# A minibinder on the helical face of an HMA domain

The binder covers one face of an HMA domain-containing protein from Betaproteobacteria. This surface includes a helix bearing an exposed phenylalanine and neighboring lysines, the cysteine-containing loop that leads into it, and the end of a second helix with its adjoining loop.

Target sequence: MKKLNTLLASVTLAAFFTAPAFAAPKTIQIGLDGLVCAFCAQGVEKKMKSQAATDKVFVSMEKKVAVVALKDGQDIADATIKAEITDAGYVVTSIARSEESFDVLTKKIKAGK

Starting minibinder, 71 residues: SSSGSMSRRRRRRLEREFDRLFDRFFRRGGGRTFRDMSPDMERILERYDDLSEDEREDAYDMAWDMWEEYR

Predicted structure:
Amino acid sequence: MKKLNTLLASVTLAAFFTAPAFAAPKTIQIGLDGLVCAFCAQGVEKKMKSQAATDKVFVSMEKKVAVVALKDGQDIADATIKAEITDAGYVVTSIARSEESFDVLTKKIKAGK
Amino acid sequence: SSSGSMSRRRRRRLEREFDRLFDRFFRRGGGRTFRDMSPDMERILERYDDLSEDEREDAYDMAWDMWEEYR
């Protein structure tokens, strides 16, 4: 009996209408500077993974970019991204949101496009 | 070659080296960033020849966690 109430509570959360949020991004591409060492990718990855909205992180030291996969319907403010990366000692050169998936975007970056 | 995890003896030694590094830098009264300490951390790791990728990842994680506690 209590298990059925748990399932009904789950349906109630699903009835929390996903109000028409304007196109939620799936990924954030972050341009980076100051990536000159083996520890650099770790610092960026750790800072971005510490955000609740983050699903996955990819860092390319060669391309000087990080890609963050966002959890469904979530985002990370630009000011937060800049603050976190600056706190580790790196520089944000650009922030761009996209509806492209993490896998597609990271594959393009690895391929040199 | 010992792939996988770092031995507990080596891990403790590396931890002590990072601890001494961070203690020295933060006693100088600086808001040192993780990036600023990276060259010294790399110098420490150079003494640990032939670390596997997993062992290096463990060392990076340990250094980050320790830096977070110091700052």

All structures here are models, and the effects on binding are computed estimates that no experiment has tested. Each mutant carries one binder substitution and is compared with the reference, the best design up to that point.

## Helices 2 and 3 against the target

Glu57Asp leaves predicted affinity essentially unchanged. Glu57, in binder helix 3, has no persistent contact with the target, so shortening it may matter little. The mutant's placement is uncertain, however, and the reference stays.

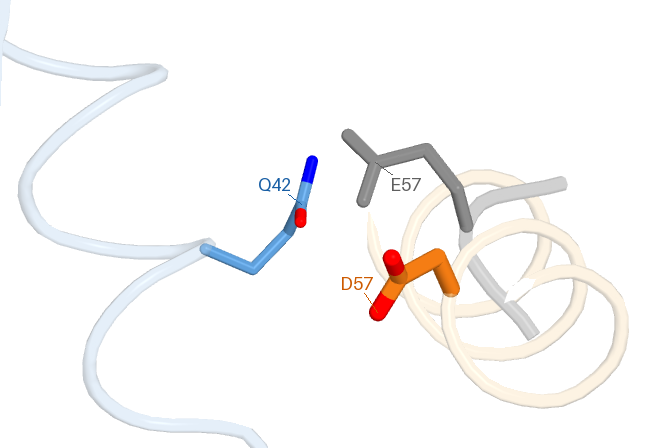
Glu57Asp near target Gln42, with the old side chain in gray, the new one in orange and the target in blue. Only one of the repeated predictions is pictured each time, with dashes for its possible hydrogen bonds; the text follows the consensus of the predictions, so the two can differ.

Phe34Trp is predicted to bind more tightly and becomes the reference. In helix 2, Phe34 rests on target Phe39 and Gly43 and forms a backbone hydrogen bond with Ala88. Tryptophan keeps these, reaches target Gln42 and Tyr90, and hydrogen-bonds to the Phe39 backbone. Its broader ring and NH donor probably outweigh the loss of binder Arg35's hydrogen bond to target Gly34.

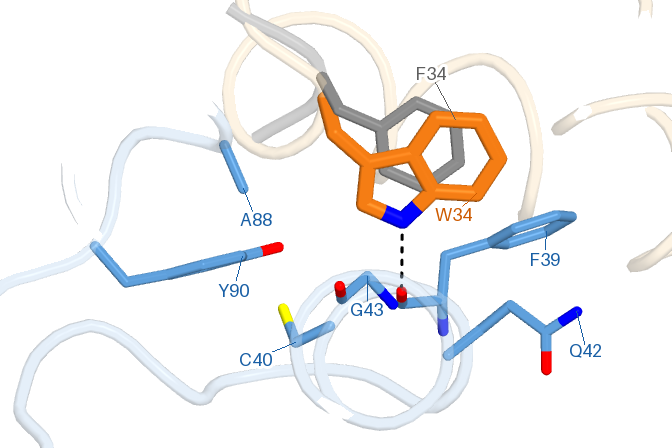
Phe34Trp with target Phe39, Gly43, Ala88 and Tyr90.

With Ser38Leu, computed binding goes down sharply. The helix 2 serine only grazes target Cys37, Phe39, Cys40 and Tyr90. The mutant cannot be placed reliably, so crowding by leucine is plausible but unconfirmed.

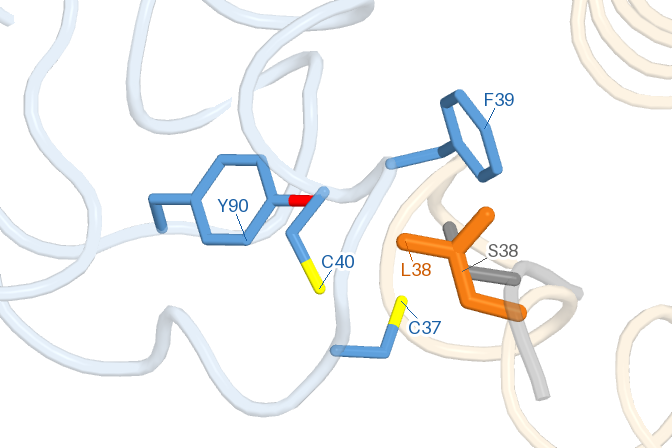
Ser38Leu with target Cys37, Phe39, Cys40 and Tyr90.

Predicted affinity rises greatly with Tyr60Phe, which is carried forward. The helix 3 tyrosine lies against target Ala38, Phe39 and Gln42, whereas phenylalanine covers Phe39, Gln42, Gly43 and Lys46. Shedding the hydroxyl may let the ring settle along the target helix. Binder Ser38 also gains contact with target Cys40, and binder Glu42 hydrogen-bonds to the Phe39 backbone, while binder Asp61 loses its salt bridge to target Lys46.

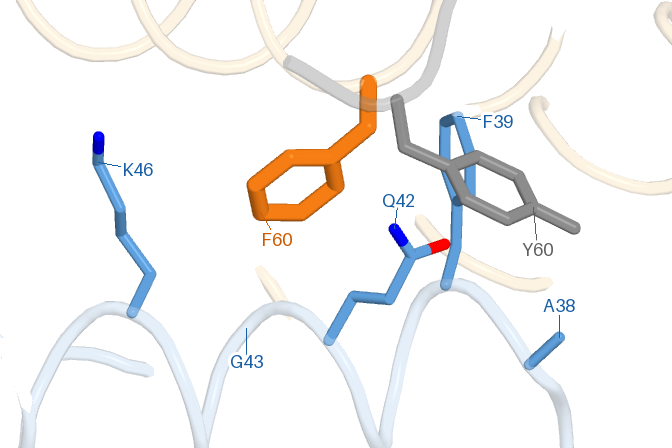
Tyr60Phe with target Ala38, Phe39, Gln42, Gly43 and Lys46.

## Helix 2 beside the cysteines

The Glu42Asp mutant is predicted to bind more weakly. Aspartate retains glutamate's hydrogen bond to the target Phe39 backbone and adds one to target Ala38, along with packing on Cys37. Binder Phe18 also meets Phe39. These contacts do not explain the decline, and glutamate stays.

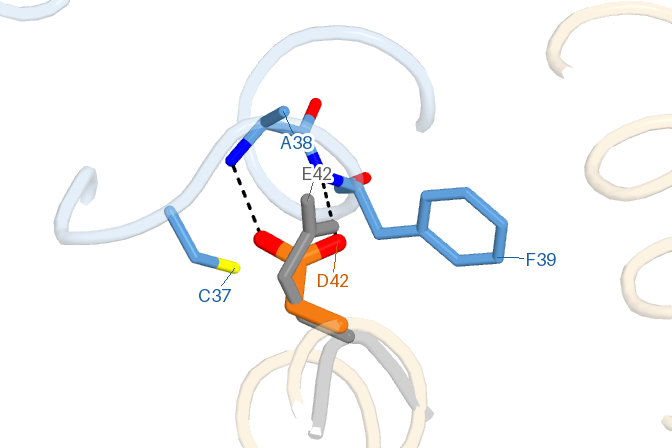
Glu42Asp with target Cys37, Ala38 and Phe39.

Ser38Ala is superior by the score and becomes the reference. Both side chains sit against target Phe39 and Cys40. With the partners unchanged, the likely advantages are a methyl group better suited to this nonpolar spot and alanine's greater preference for helices.

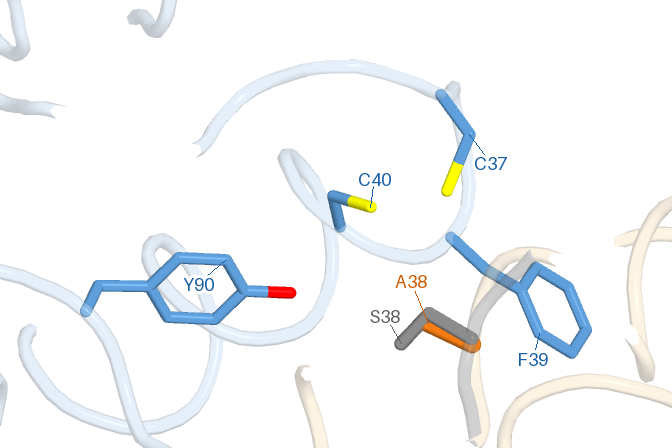
Ser38Ala with target Cys37, Phe39, Cys40 and Tyr90.

Predicted affinity falls steeply with Glu42Arg. Glutamate lies against target Cys37 and Ala38 and hydrogen-bonds to the Phe39 backbone, while arginine merely brushes Val36 and Cys37. Exposed NH groups at the start of a helix suit a carboxylate, which arginine probably cannot replace. The Asp61 salt bridge to target Lys46 returns without compensating.

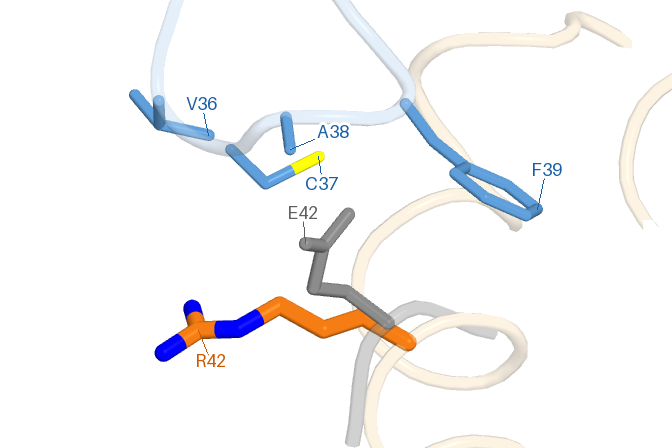
Glu42Arg with target Val36, Cys37, Ala38 and Phe39.

## Nonpolar side chains across the three helices

Ala59Lys is inferior by the score. Either helix 3 residue makes only glancing contact with target Phe39, and the Asp61 salt bridge reappears. The contacts offer no clear cause for the loss.

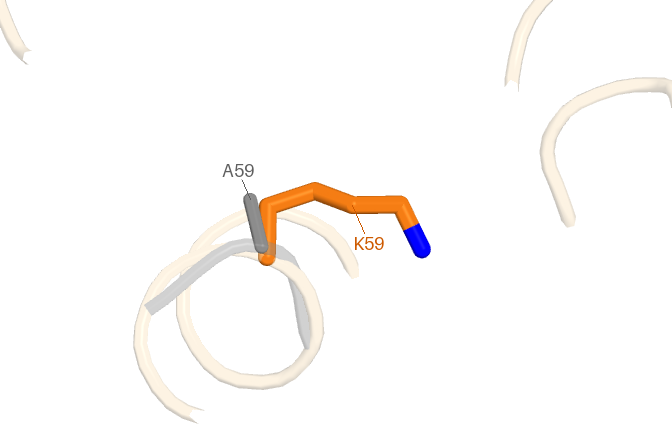
Ala59Lys, with no target residue close enough to be drawn.

Computed binding goes down with Trp67Phe. Near the end of helix 3, tryptophan lightly touches target Asp87 and Ala88, but phenylalanine has no lasting contact. The larger ring may help close this edge of the interface.

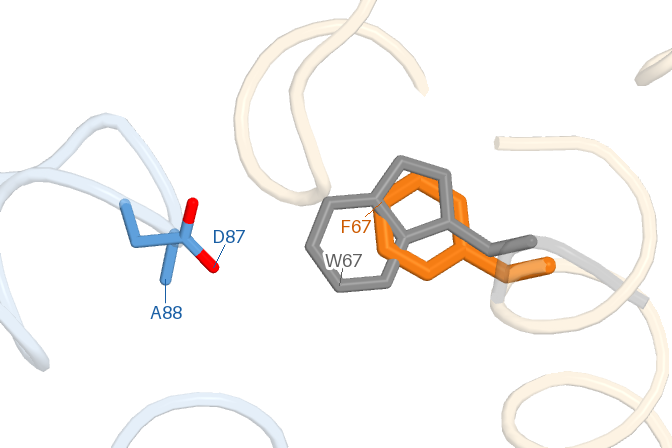
Trp67Phe with target Asp87 and Ala88.

Trp34Leu is predicted to bind far more weakly. Tryptophan spans target Phe39, Gly43, Ala88 and Tyr90, and leucine has neither its flat surface nor its NH donor. That could explain the result, although the model gives no dependable arrangement for this mutant.

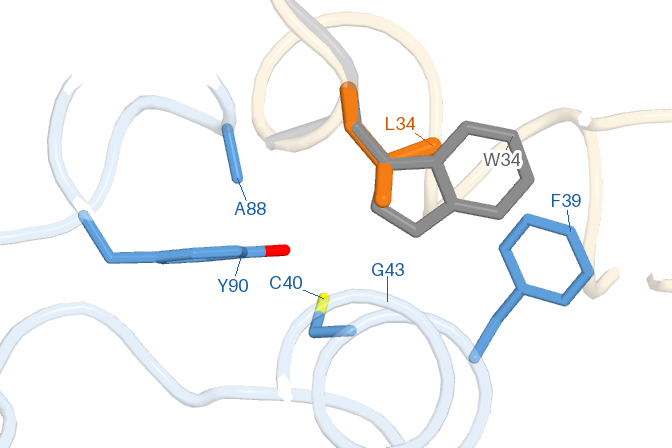
Trp34Leu with target Phe39, Gly43, Ala88 and Tyr90.

For Phe18Leu, predicted affinity falls. The helix 1 phenylalanine just reaches target Phe39, and leucine makes no consistent contact. So slight a contact suggests that the ring may also support the binder's own core.

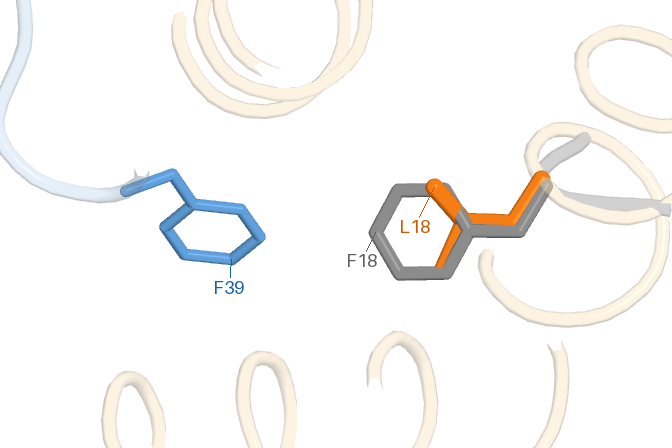
Phe18Leu with target Phe39.

The reversion Phe60Tyr is far inferior by the score. Tyrosine keeps target Phe39 and Gln42 but gives up Gly43 and Lys46. Binder Phe18 and Glu42 gain packing on Phe39 and the Asp61 salt bridge returns, yet these do not make up the loss. Again the hydroxyl appears to hinder the ring's fit.

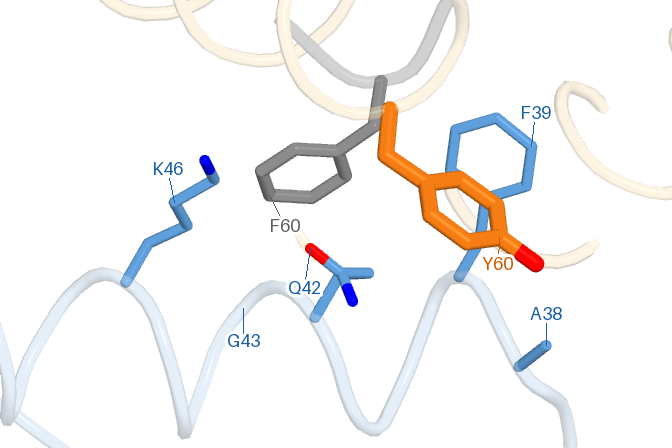
Phe60Tyr with target Phe39, Gln42, Gly43 and Lys46.

Leu45Phe sends computed binding down sharply. Both helix 2 residues touch target Phe39, but the surroundings change. Binder Trp34 loses target Tyr90, binder Phe60 loses target Gly43, and binder Glu42 trades its hydrogen bond for packing on Phe39. Although the Asp61 salt bridge forms, the bulkier ring seems to disturb the wider fit.

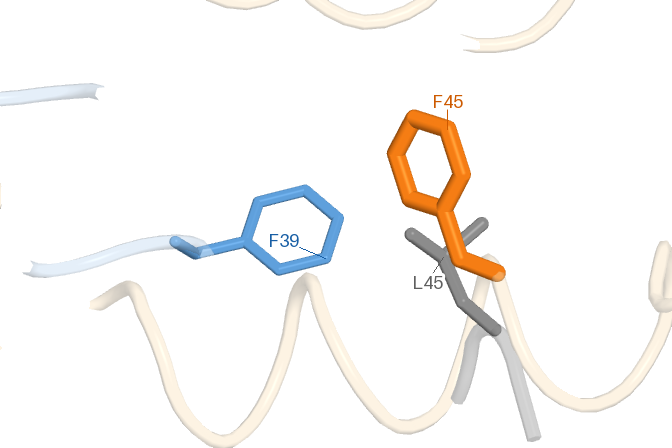
Leu45Phe with target Phe39.

## Helix 2, helix 3 and the tail

Predicted affinity falls greatly with Ala38Gly. Alanine nestles against target Phe39 and Cys40, whereas glycine only skims Cys37 and Phe39. Binder Arg35 gains contact with target Gly34 but loses its hydrogen bond to Gly89. Removing the methyl group likely leaves a gap and loosens helix 2.

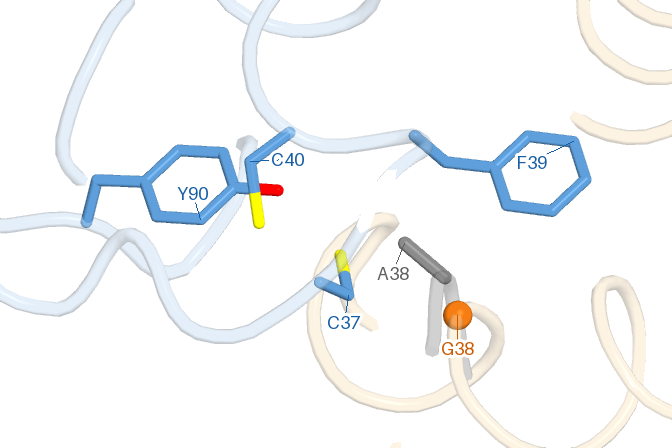
Ala38Gly with target Cys37, Phe39, Cys40 and Tyr90.

Arg35Leu scores about level with the reference, which is retained. Leucine preserves this helix 2 position's backbone hydrogen bond to target Ala88 and its packing on Gly89 and Tyr90. New contacts with target Gly34 and Cys40 may offset the loss of arginine's hydrogen bond to Gly89 and of binder Trp34's contact with Tyr90.

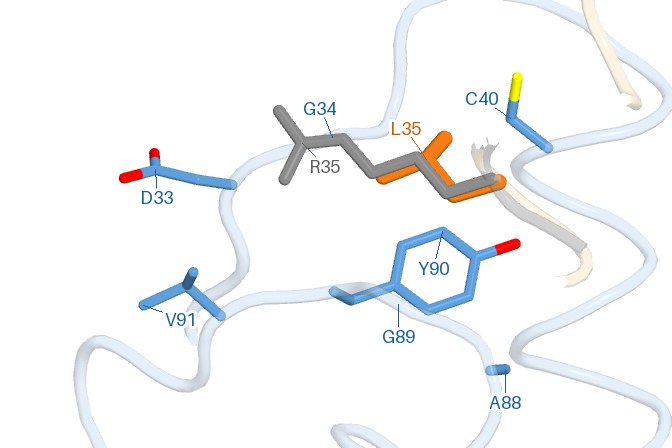
Arg35Leu with target Gly34, Cys40, Ala88, Gly89 and Tyr90.

Arg71Met is predicted to bind more weakly. The C-terminal arginine forms a salt bridge with target Asp87 while lying near the like-charged Lys47. Methionine scarcely reaches Asp87, which suggests that the salt bridge is worth more than the repulsion costs.

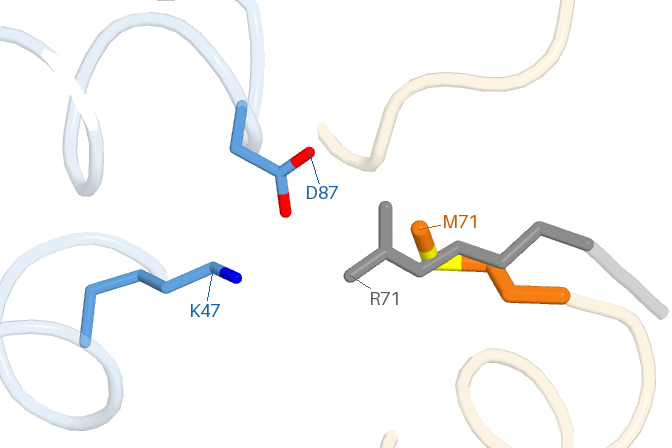
Arg71Met with target Lys47 and Asp87.

With Trp34Phe, computed binding goes down. Phenylalanine keeps target Phe39, Gly43 and the backbone bond to Ala88, but loses the Phe39 hydrogen bond and the packing on Ala88 and Tyr90. Binder Arg35 shifts its hydrogen bond from target Gly89 to Gly34, and binder Trp67 settles against Ala88. The smaller ring apparently does only part of tryptophan's work.

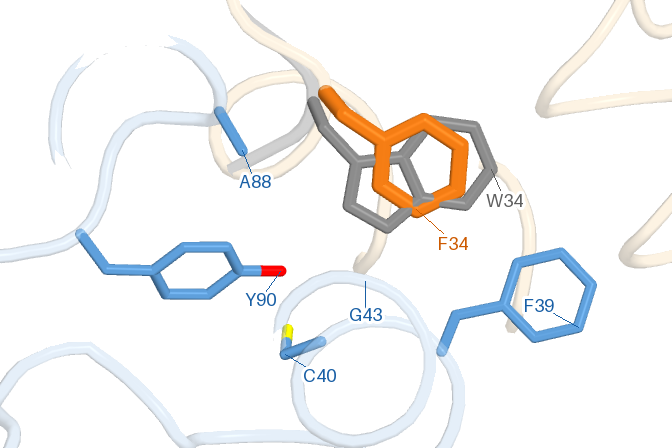
Trp34Phe with target Phe39, Gly43, Ala88 and Tyr90.

Phe60Lys is predicted to bind much more weakly. Lysine touches target Phe39 and Gln42, with a backbone hydrogen bond to the latter, but leaves Gly43 and Lys46. Binder Ala38 loses target Cys40 and binder Glu42 loses its hydrogen bond, while the Asp61 salt bridge returns. A flexible, charged chain is probably a poor cover for this patch.

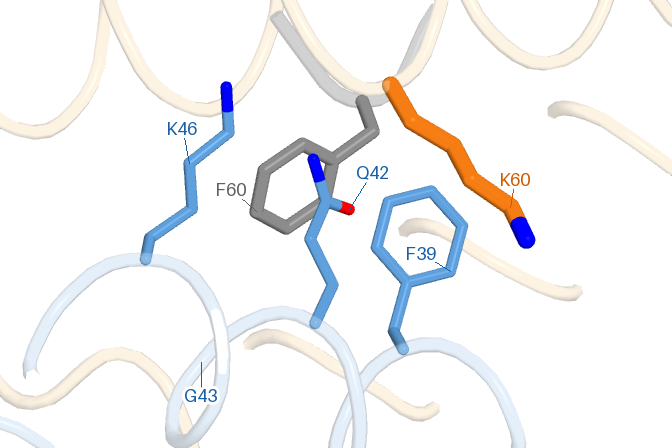
Phe60Lys with target Phe39, Gln42, Gly43 and Lys46.

## The whole interface

The best design is Phe34Trp + Ser38Ala + Tyr60Phe. Its interface is modeled with confidence, and it is predicted to bind far more tightly than the starting design.

Final sequence: SSSGSMSRRRRRRLEREFDRLFDRFFRRGGGRTWRDMAPDMERILERYDDLSEDEREDAFDMAWDMWEEYR

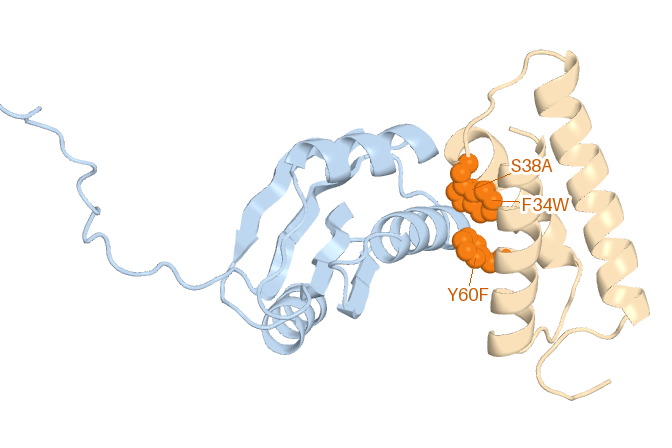
The final complex, with the target in pale blue, the binder in pale orange and the side chains that differ from the start as orange spheres.

The predictions favor a closely fitted, largely nonpolar enclosure of target Phe39, formed by binder Trp34, Ala38, Met41, Leu45 and Phe60. Position 34 does best with tryptophan, which offers both area and a hydrogen bond. Position 38 prefers alanine to serine, glycine or leucine. Position 60 favors phenylalanine, without a hydroxyl or charge, and position 45 prefers leucine to a bulkier ring.

Around this center, the models favor binder Glu42 against the target backbone and binder Arg71 beside target Asp87. Binder Phe18, Ala59 and Trp67 are worth keeping despite their light contacts, while position 35 accepts arginine or leucine. Binder Thr33 rests on target Ala88 and Gly89, and binder Trp64 on target Gly43, Lys46 and Lys47, though neither is tested by substitution.

The predictions argue against shortening the acid at binder position 42 or reversing its charge. They also argue against giving up central packing for the salt bridge between binder Asp61 and target Lys46, which recurs in mutants expected to bind more weakly.